# Substitutions in a nanobody directed at a FAS1 domain-containing protein

The target was a bacterial FAS1 domain-containing protein.

Target sequence: MAAVKAADLVATLQSAGPFTVFAPTNAAFGKLPAGTVETLVKPENKSMLAKILTYHVVAGNFNAGAVVKAIKDGGGKATLKTVSGGSIVASLENGKVVLTDENGRVATVVAADLNASNGVIHVVDAVVLPK

Starting nanobody (VHH), numbered sequentially along the chain: EVQLVESGGGLVQPGGSLTLSCAASGSTSNINFRAWYRQAPGKKRELVAGIFTGGFIMYMDSVKGRFTISRDNAKNSVYLQMNSLRAEDTAVYYCAADVRYSRGEPYMYWGQGTLVTVSS

Co-folded model of the target and the binder:
């Protein structure tokens, strides 16, 4: 499910690649507050949903090694600018890449470096949200 | 523990306005999401409006343009301004707060609810 949604998003953006996508698992969506997923999937909220989905996308090829290097070069934090225009802060916790969104929500990369035709996919355990 | 206290419910005519208030107290530093939910008799509790700490706001479709969620961080309070009220808005309104835990699972605190009745 996470890979299917990530592949759909990458295909939509294919002309502008390469991209790095942080794809939430099905369980990650269950961590959103009650009723929020139901609200987002309604047709009248498609622009809001698109903003959230593109917030999970960073231009460029940030494989796991590149992300870890960026974190170390940044003194323990790396700021990644997303396609939606907002930023995500990447850091290391117990050897894992952790993302902090503009609302202070945290997502952990649980599987890294999945192939896509125009980028790389990292699976995360929570949904990240823009401001 | 977080405690939430609602106020502002009441009886109002169709087309009228009400402002709901919700004050939070206790261990509020970990609150990530503040919201209003409502439940009409025989219906499921539903999200009406919510605001994440960073300012991301969500509304249910039927209230968009009529209701406004806002907050006052100095008072640890959120508000729901309800304009152009309709009979369909009659419900018990609950404020809610989602607290982020390091283990990843959210936990919701709920107020006791305030009744809004829209009746001619």
């Amino acid at each position: 499910m996470a890979a299917v949604k990530a592949a759909d998003l990458v295909a939509t953006l294919q002309s502008a690649g390469p991209f790095t996508v942080f794809a939430p698992t099905n369980a990650a969506f269950g961590k959103l507050p009650a009723g929020t997923v139901e609200t987002l999937v309604k047709p009248e909220n498609k622009s809001m949903l698109a903003k959230i989905l593109t917030y999970h996308v960073v231009a460029g090829n940030f494989n796991a090694g590149a992300v870890v290097k960026a974190i170390k070069d940044g003194g323990g934090k790396a700021t990644l600018k997303t396609v939606s225009g907002g930023s995500i802060v990447a850091s290391l916790e117990n050897g894992k890449v952790v993302l902090t969104d503009e609302n202070g929500r945290v997502a952990t990369v649980v599987a890294a470096d999945l192939n896509a035709s125009n980028g790389v996919i990292h699976v995360v355990d929570a949904v990240v949200l823009p401001k | 523990e977080v405690q939430l206290v609602e106020s502002g419910g009441g009886l109002v005519q169709p087309g009228g306005s009400l402002t709901l208030s919700c004050a939070a107290s206790g261990s509020t530093s970990n609150i990530n999401f503040r919201a209003w939910y409502r439940q009409a008799p025989g219906k499921k509790r539903e999200l009406v409006a919510g605001i994440f700490t960073g300012g991301f706001i969500m509304y249910m479709d039927s209230v968009k343009g009529r209701f406004t969620i806002s907050r006052d961080n100095a008072k640890n309070s959120v508000y729901l301004q309800m304009n152009s009220l309709r009979a369909e808005d009659t419900a018990v309104y609950y404020c809610a707060a989602d607290v982020r835990y390091s283990r990843g699972e959210p936990y919701m605190y709920w107020g006791q609810g305030t009744l809004v009745t829209v009746s001619s």

All structures and changes in binding described here were computed predictions, not measurements.

Step 1. Asn32→Leu in CDR1 of the nanobody was combined with Phe52→Tyr in CDR2. In the starting design, which served as the first baseline, Asn32 lay against target Arg105, and Phe52 against target Pro33, Asn103, Arg105 and Leu129. In a word, predicted binding was worse, and the pair was dropped. Leu32 reached target Asn103 as well as Arg105, but Tyr52 only grazed target Pro33 and Thr36. The added hydroxyl may have kept the ring from seating against this partly nonpolar patch, although the effects of the two substitutions were not separated.

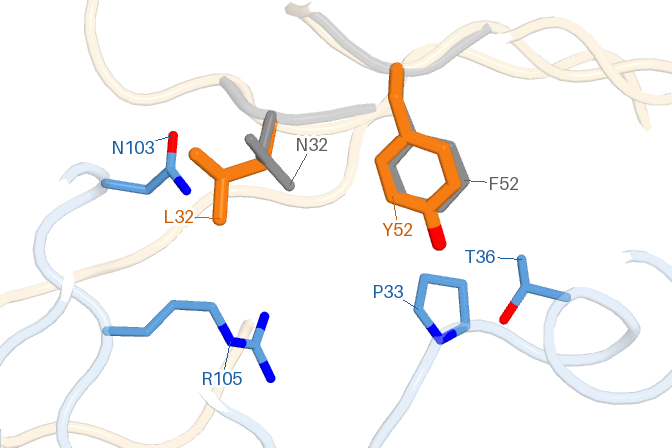
Phe52→Tyr and Asn32→Leu near target Pro33, Thr36, Asn103 and Arg105, with the old binder laid onto the new pose (old side chains gray, new ones orange, target residues blue). Throughout, dashed lines are the polar contacts of just the one model drawn; some don't hold up in repeat predictions, and the text doesn't count them.

Step 2. Phe56→Pro in CDR2 was paired with Glu105→Asp in CDR3. Phe56 had rested on target Met48 and Ile52, two hydrophobic helix residues, while Glu105 had only brushed target Lys31. When the pair was modeled, the complex was destabilized, and the baseline stood. Pro56 still met target Met48 but no longer Ile52, and Asp105 remained as peripheral as the glutamate had been. Proline's small ring probably could not cover the surface spanned by phenylalanine, and it may also have strained the backbone.

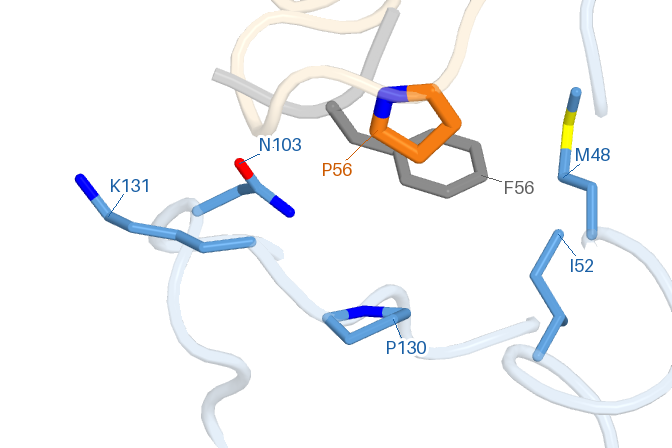
Phe56→Pro, with target Met48, Ile52, Asn103, Pro130 and Lys131.

Step 3. Phe52→Ile was made together with Asp98→Glu in CDR3. Both original residues touched target Pro33, and Phe52 also contacted target Asn103, Arg105 and Leu129. Predicted binding after these substitutions was, tentatively, much reduced, and neither was kept. The variant could not be placed reliably on the target, so no new contacts could be assigned. A branched isoleucine may have been a poor replacement for a flat ring, but the longer acidic side chain could also have contributed.

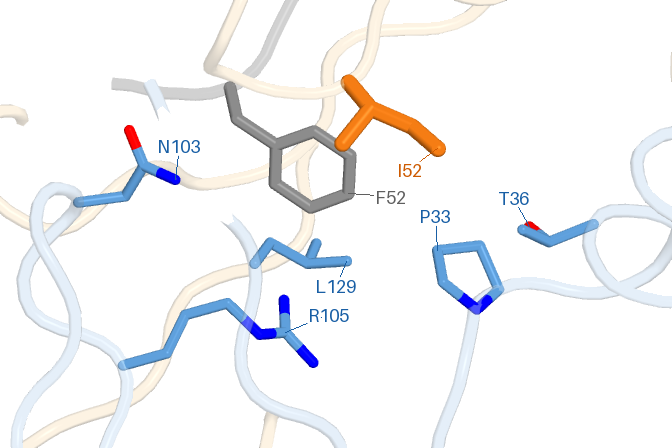
Phe52→Ile, with target Pro33, Thr36, Asn103, Arg105 and Leu129.

Step 4. Phe33→Ser in CDR1 accompanied Phe52→Leu. Nanobody Phe33 had covered target Pro33 and Thr36, sharing the proline with Phe52. The double mutant was expected to bind far less avidly than the baseline and was discarded. No dependable binding geometry emerged. Removing both aromatic rings around target Pro33 plausibly dismantled a central hydrophobic contact, since proline stacks favorably against aromatic faces.

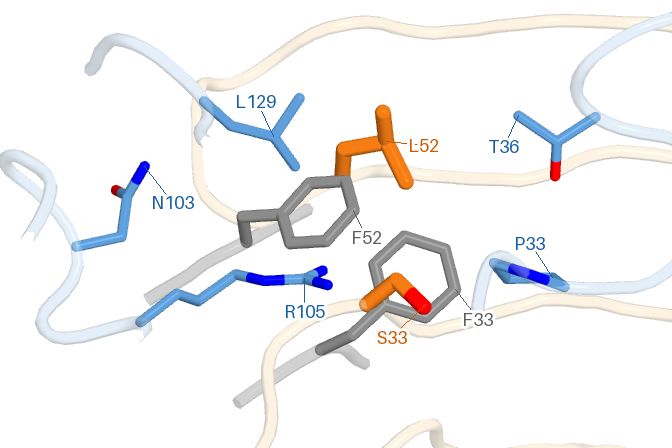
Phe52→Leu and Phe33→Ser, with target Pro33, Thr36, Asn103, Arg105 and Leu129.

Step 5. Phe56→Pro was made alone, replacing the ring that lay across target Met48 and Ile52. With this substitution, the modeled complex seemed far more loosely bound, and the starting design remained the baseline. The variant's position was too uncertain for contacts to be read. Proline was thus unfavorable by itself, presumably through lost hydrophobic coverage or a distorted CDR2. The contacts did not explain why the penalty had been milder alongside Glu105→Asp in step 2.

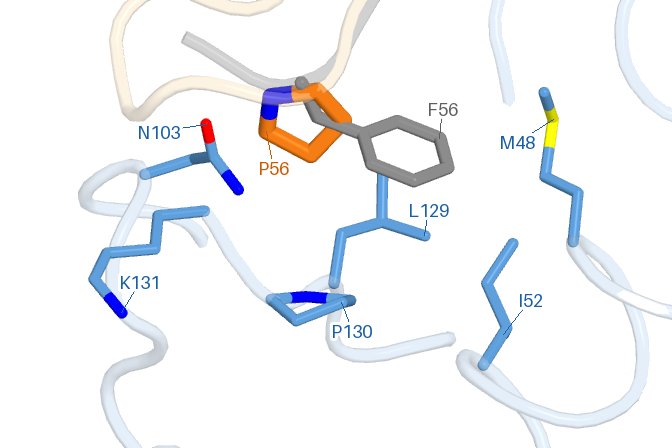
Phe56→Pro, with the variant laid onto the earlier design's pose beside target Met48, Ile52, Asn103, Leu129, Pro130 and Lys131.

Step 6. Asn32→Leu was combined with Pro106→Tyr in CDR3. Asn32 had contacted target Arg105, and Pro106 had leaned on target Lys31. The one-word verdict on predicted binding was "better", and the variant became the baseline. Leu32 and Tyr106 both lay against target Arg105, whose aliphatic stem and flat guanidinium group can accommodate nonpolar and aromatic neighbors. Fuller enclosure of that arginine may have produced the gain, though neither substitution could be credited alone. The result also suggested that Tyr52 had been the liability in step 1.

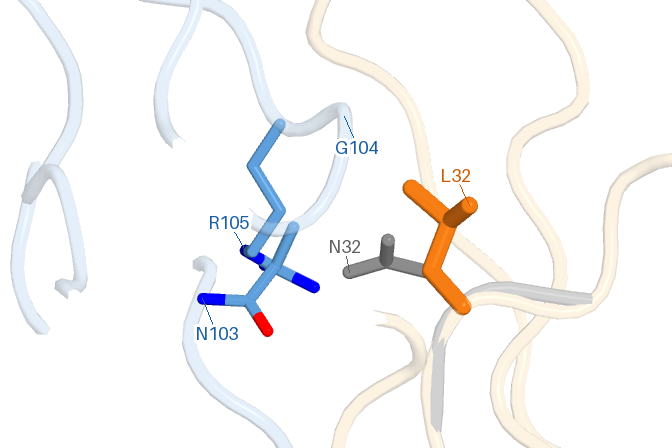
Asn32→Leu, with target Asn103, Gly104 and Arg105.

Step 7. Thr53→Arg changed a CDR2 residue that made only glancing contact with target Asn103. When it was modeled, the complex was stabilized, and Arg53 was carried forward. The arginine merely skimmed target Asn103 and Gly104. The gain belonged to this single substitution, but such marginal contacts did not account for it.

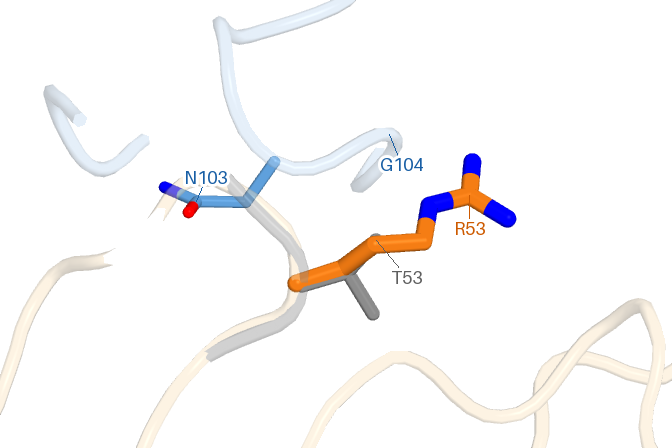
Thr53→Arg, with target Asn103 and Gly104.

Step 8. Arg103→Leu and Tyr107→Ser were both made in CDR3. Nanobody Arg103 had stretched over the target strand residues Glu93, Val98 and Val106 and formed a salt bridge with Glu93, whereas Tyr107 had no persistent target contact. Binding after the two substitutions was tentatively predicted to improve, and both entered the baseline. Leu103 touched the same three residues without the salt bridge, Ser107 made no lasting contact, and nanobody Phe56 lost a contact with target Lys131. Leucine may have suited the two valines well enough to outweigh the lost charge pair, although an indirect effect of Ser107 on the loop remained possible.

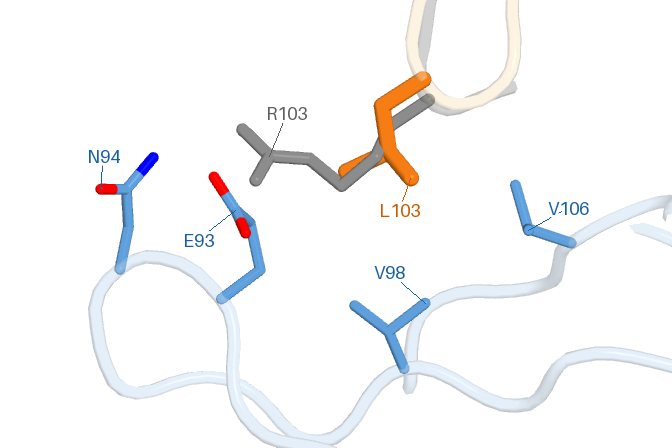
Arg103→Leu, with target Glu93, Asn94, Val98 and Val106.

Step 9. Phe52→Tyr was paired with Asp98→Glu. Phe52 still sat among target Pro33, Asn103, Arg105 and Leu129, while Asp98 touched Pro33 and by now formed a salt bridge with Arg105. Summed up in a word, the prediction was worse, and the baseline was retained. Glu98 preserved both interactions of the aspartate, but Tyr52 lost target Pro33. Nanobody Phe33 also parted from target Thr36, and Phe56 from target Leu129. The hydroxyl may have displaced the cluster of aromatic side chains, though a contribution from the longer glutamate was not excluded.

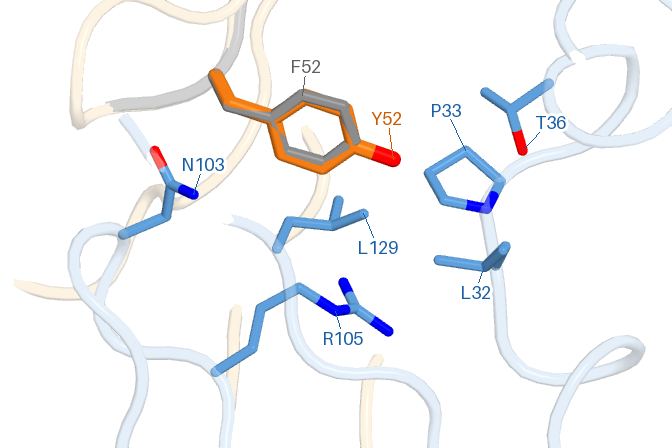
Phe52→Tyr, with target Leu32, Pro33, Thr36, Asn103, Arg105 and Leu129.

Step 10. Phe56→Arg and Tyr59→Asn were introduced in CDR2. Phe56 had bridged target Met48, Ile52 and Leu129, and Tyr59 had lightly touched target Thr39. Modeling of the pair gave a less stable complex, so it was not adopted. Arg56 kept target Met48, contacted Lys131 and hydrogen-bonded to its backbone, but left Ile52 and Leu129 and approached the like-charged Lys51. Asn59 stayed marginal. Nanobody Arg53 gained a hydrogen bond to the backbone of target Asn103, Met58 reached target Met48, and Arg100 reached target Val106, while Phe52 lost target Asn103 and Arg105. Lost packing and charge repulsion probably outweighed the new interactions.

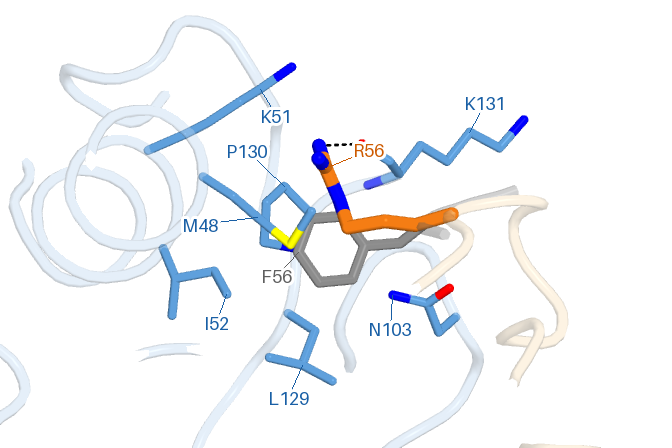
Phe56→Arg, with target Met48, Lys51, Ile52, Asn103, Leu129, Pro130 and Lys131.

Step 11. Leu103→Arg and Tyr106→Pro restored two starting residues in CDR3. Leu103 had covered target Glu93, Val98 and Val106, and Tyr106 had lain against target Arg105 while hydrogen-bonding to the backbone of target Val106. With these reversions, the predicted complex seemed much more loosely bound, and the baseline was unchanged. Arg103 recovered the salt bridge to target Glu93 without the valine contacts, and Pro106 had no consistent partner. Nanobody Phe52 also lost target Asn103 and Arg105, and Phe56 lost target Leu129. The salt bridge apparently could not replace CDR3 packing on the target strands, which may also have steadied CDR2.

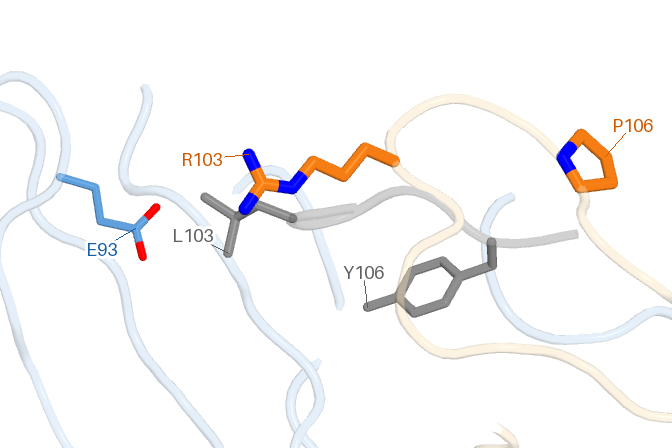
Leu103→Arg and Tyr106→Pro near target Glu93, with the old binder laid onto the new pose.

Step 12. Phe52→Tyr was combined with Tyr106→Pro. Both original rings contacted target Arg105, with Phe52 also meeting target Pro33, Asn103 and Leu129, and Tyr106 bonding to the backbone of target Val106. This mutant was predicted to bind much less avidly than the baseline and was set aside. Tyr52 retained all four neighbors this time, but Pro106 made no stable contact. Nanobody Asp98 lost its salt bridge to target Arg105, Phe33 lost target Thr36, and Phe56 lost target Leu129, although Asp61 gained a salt bridge with target Lys42. Together with step 11, this pointed to the removal of Tyr106 as a major cost, without isolating it.

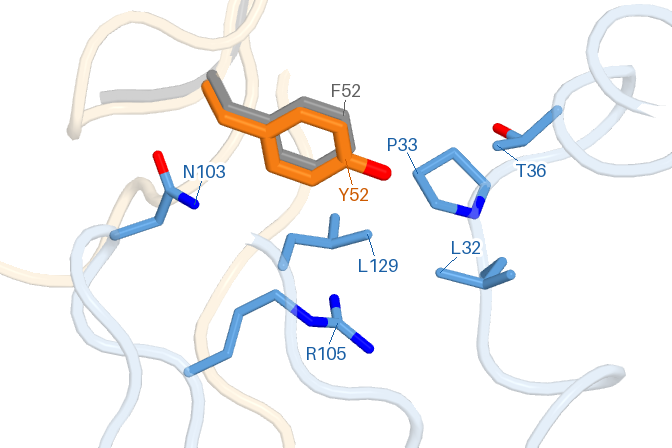
Phe52→Tyr, shown beside target Leu32, Pro33, Thr36, Asn103, Arg105 and Leu129.

Step 13. Phe52→His and Arg53→His altered adjacent CDR2 residues. Phe52 had occupied its four-residue site, and Arg53 had just reached target Asn103 and Gly104. Computed binding after the change was, tentatively, reduced, and both histidines were rejected. His52 held target Pro33, Asn103 and Leu129 but not Arg105, while His53 settled against Asn103. Nanobody Met58 gained target Met48, but Phe33 and Leu47 both lost target Thr36, and Arg100 lost its hydrogen bond to the backbone of target Gly104. The smaller, more polar ring at position 52 may have filled the site less well, and giving up Arg53 may have added to the cost.

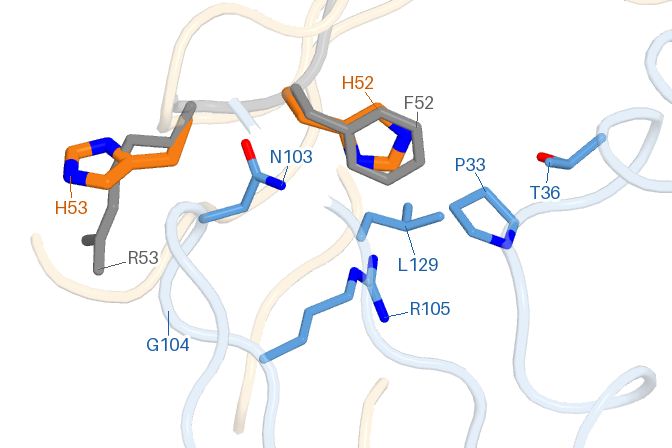
Phe52→His and Arg53→His, with target Pro33, Thr36, Asn103, Gly104, Arg105 and Leu129.

Step 14. Phe52→Trp and Leu103→Trp enlarged two side chains, which had faced the target's Pro33 patch and its Glu93, Val98 and Val106 patch, respectively. The double mutant was expected to bind far less avidly than the baseline and was not retained. Trp52 contacted target Leu32, Pro33, Arg105 and Leu129 but not Asn103, and Trp103 kept the leucine's partners. Nanobody Arg53 gained a hydrogen bond to the backbone of target Asn103, while Phe56 lost target Leu129. These modest changes did not explain so large a decline, although crowding by either indole was conceivable.

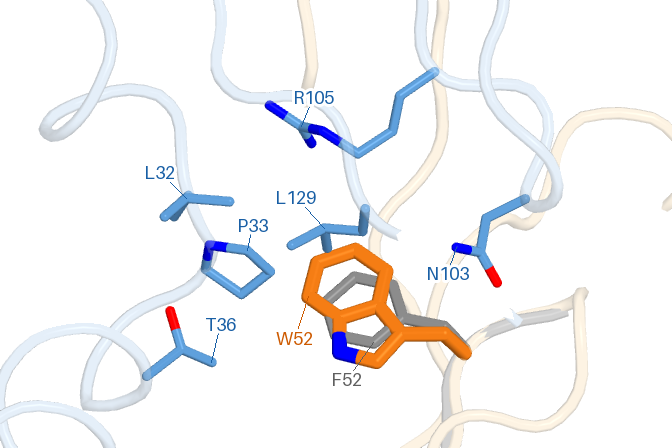
Phe52→Trp, with target Leu32, Pro33, Thr36, Asn103, Arg105 and Leu129.

Step 15. Phe52→Val was made with Asp98→Leu. Both original residues engaged target Pro33 and Arg105, with Asp98 holding the arginine in a salt bridge. With this pair, the modeled complex appeared far more loosely bound, and the baseline stood. The prediction yielded no trustworthy arrangement of the two proteins. Valine was probably too small to replace the ring, and leucine could not pair with the arginine's charge.

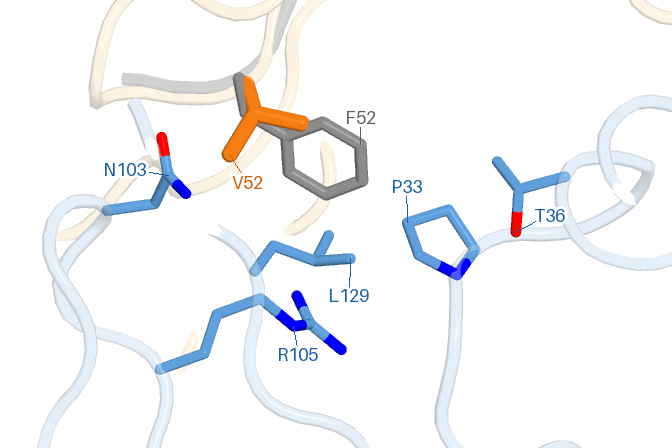
Phe52→Val, with the variant laid onto the earlier design's pose beside target Pro33, Thr36, Asn103, Arg105 and Leu129.

The best design was the baseline reached in step 8, carrying Asn32→Leu, Thr53→Arg, Arg103→Leu, Pro106→Tyr and Tyr107→Ser. Its predicted binding was far better than that of the starting nanobody, and its interface was modeled with confidence.

Final sequence: EVQLVESGGGLVQPGGSLTLSCAASGSTSNILFRAWYRQAPGKKRELVAGIFRGGFIMYMDSVKGRFTISRDNAKNSVYLQMNSLRAEDTAVYYCAADVRYSLGEYSMYWGQGTLVTVSS

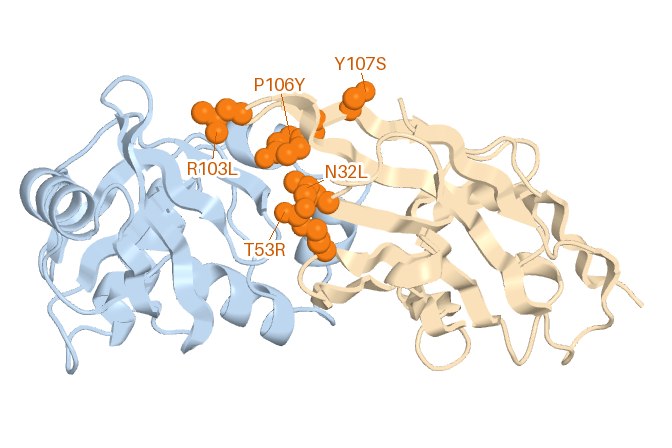
The whole final complex, with the target pale blue, the binder pale orange and the side chains that differ from the start shown as orange spheres.

The predictions favored a binder with three phenylalanines across the target's nonpolar surface: Phe33 on target Pro33 and Thr36, Phe52 among target Pro33, Asn103, Arg105 and Leu129, and Phe56 on target Met48, Ile52 and Leu129. They also favored surrounding target Arg105 with an aliphatic Leu32, an acidic Asp98 and an aromatic Tyr106 that hydrogen-bonded to the neighboring target backbone. A medium-sized hydrophobic residue at nanobody position 103 appeared to suit target Val98 and Val106, and arginine was preferred to threonine at position 53 for reasons that remained unclear. Nanobody Tyr37, Leu47, Gly54, Met58 and Met108 supplied further contacts but were never varied.

The predictions disfavored every variant that replaced Phe52, whether with an aliphatic, more polar or larger side chain, although each carried a second substitution. They also argued against proline at nanobody position 56 and, from paired substitutions only, against serine at 33, arginine at 56, replacement of Asp98 and a return to proline at 106. New hydrogen bonds or salt bridges did not rescue predicted binding in variants that gave up this close aromatic and hydrophobic packing.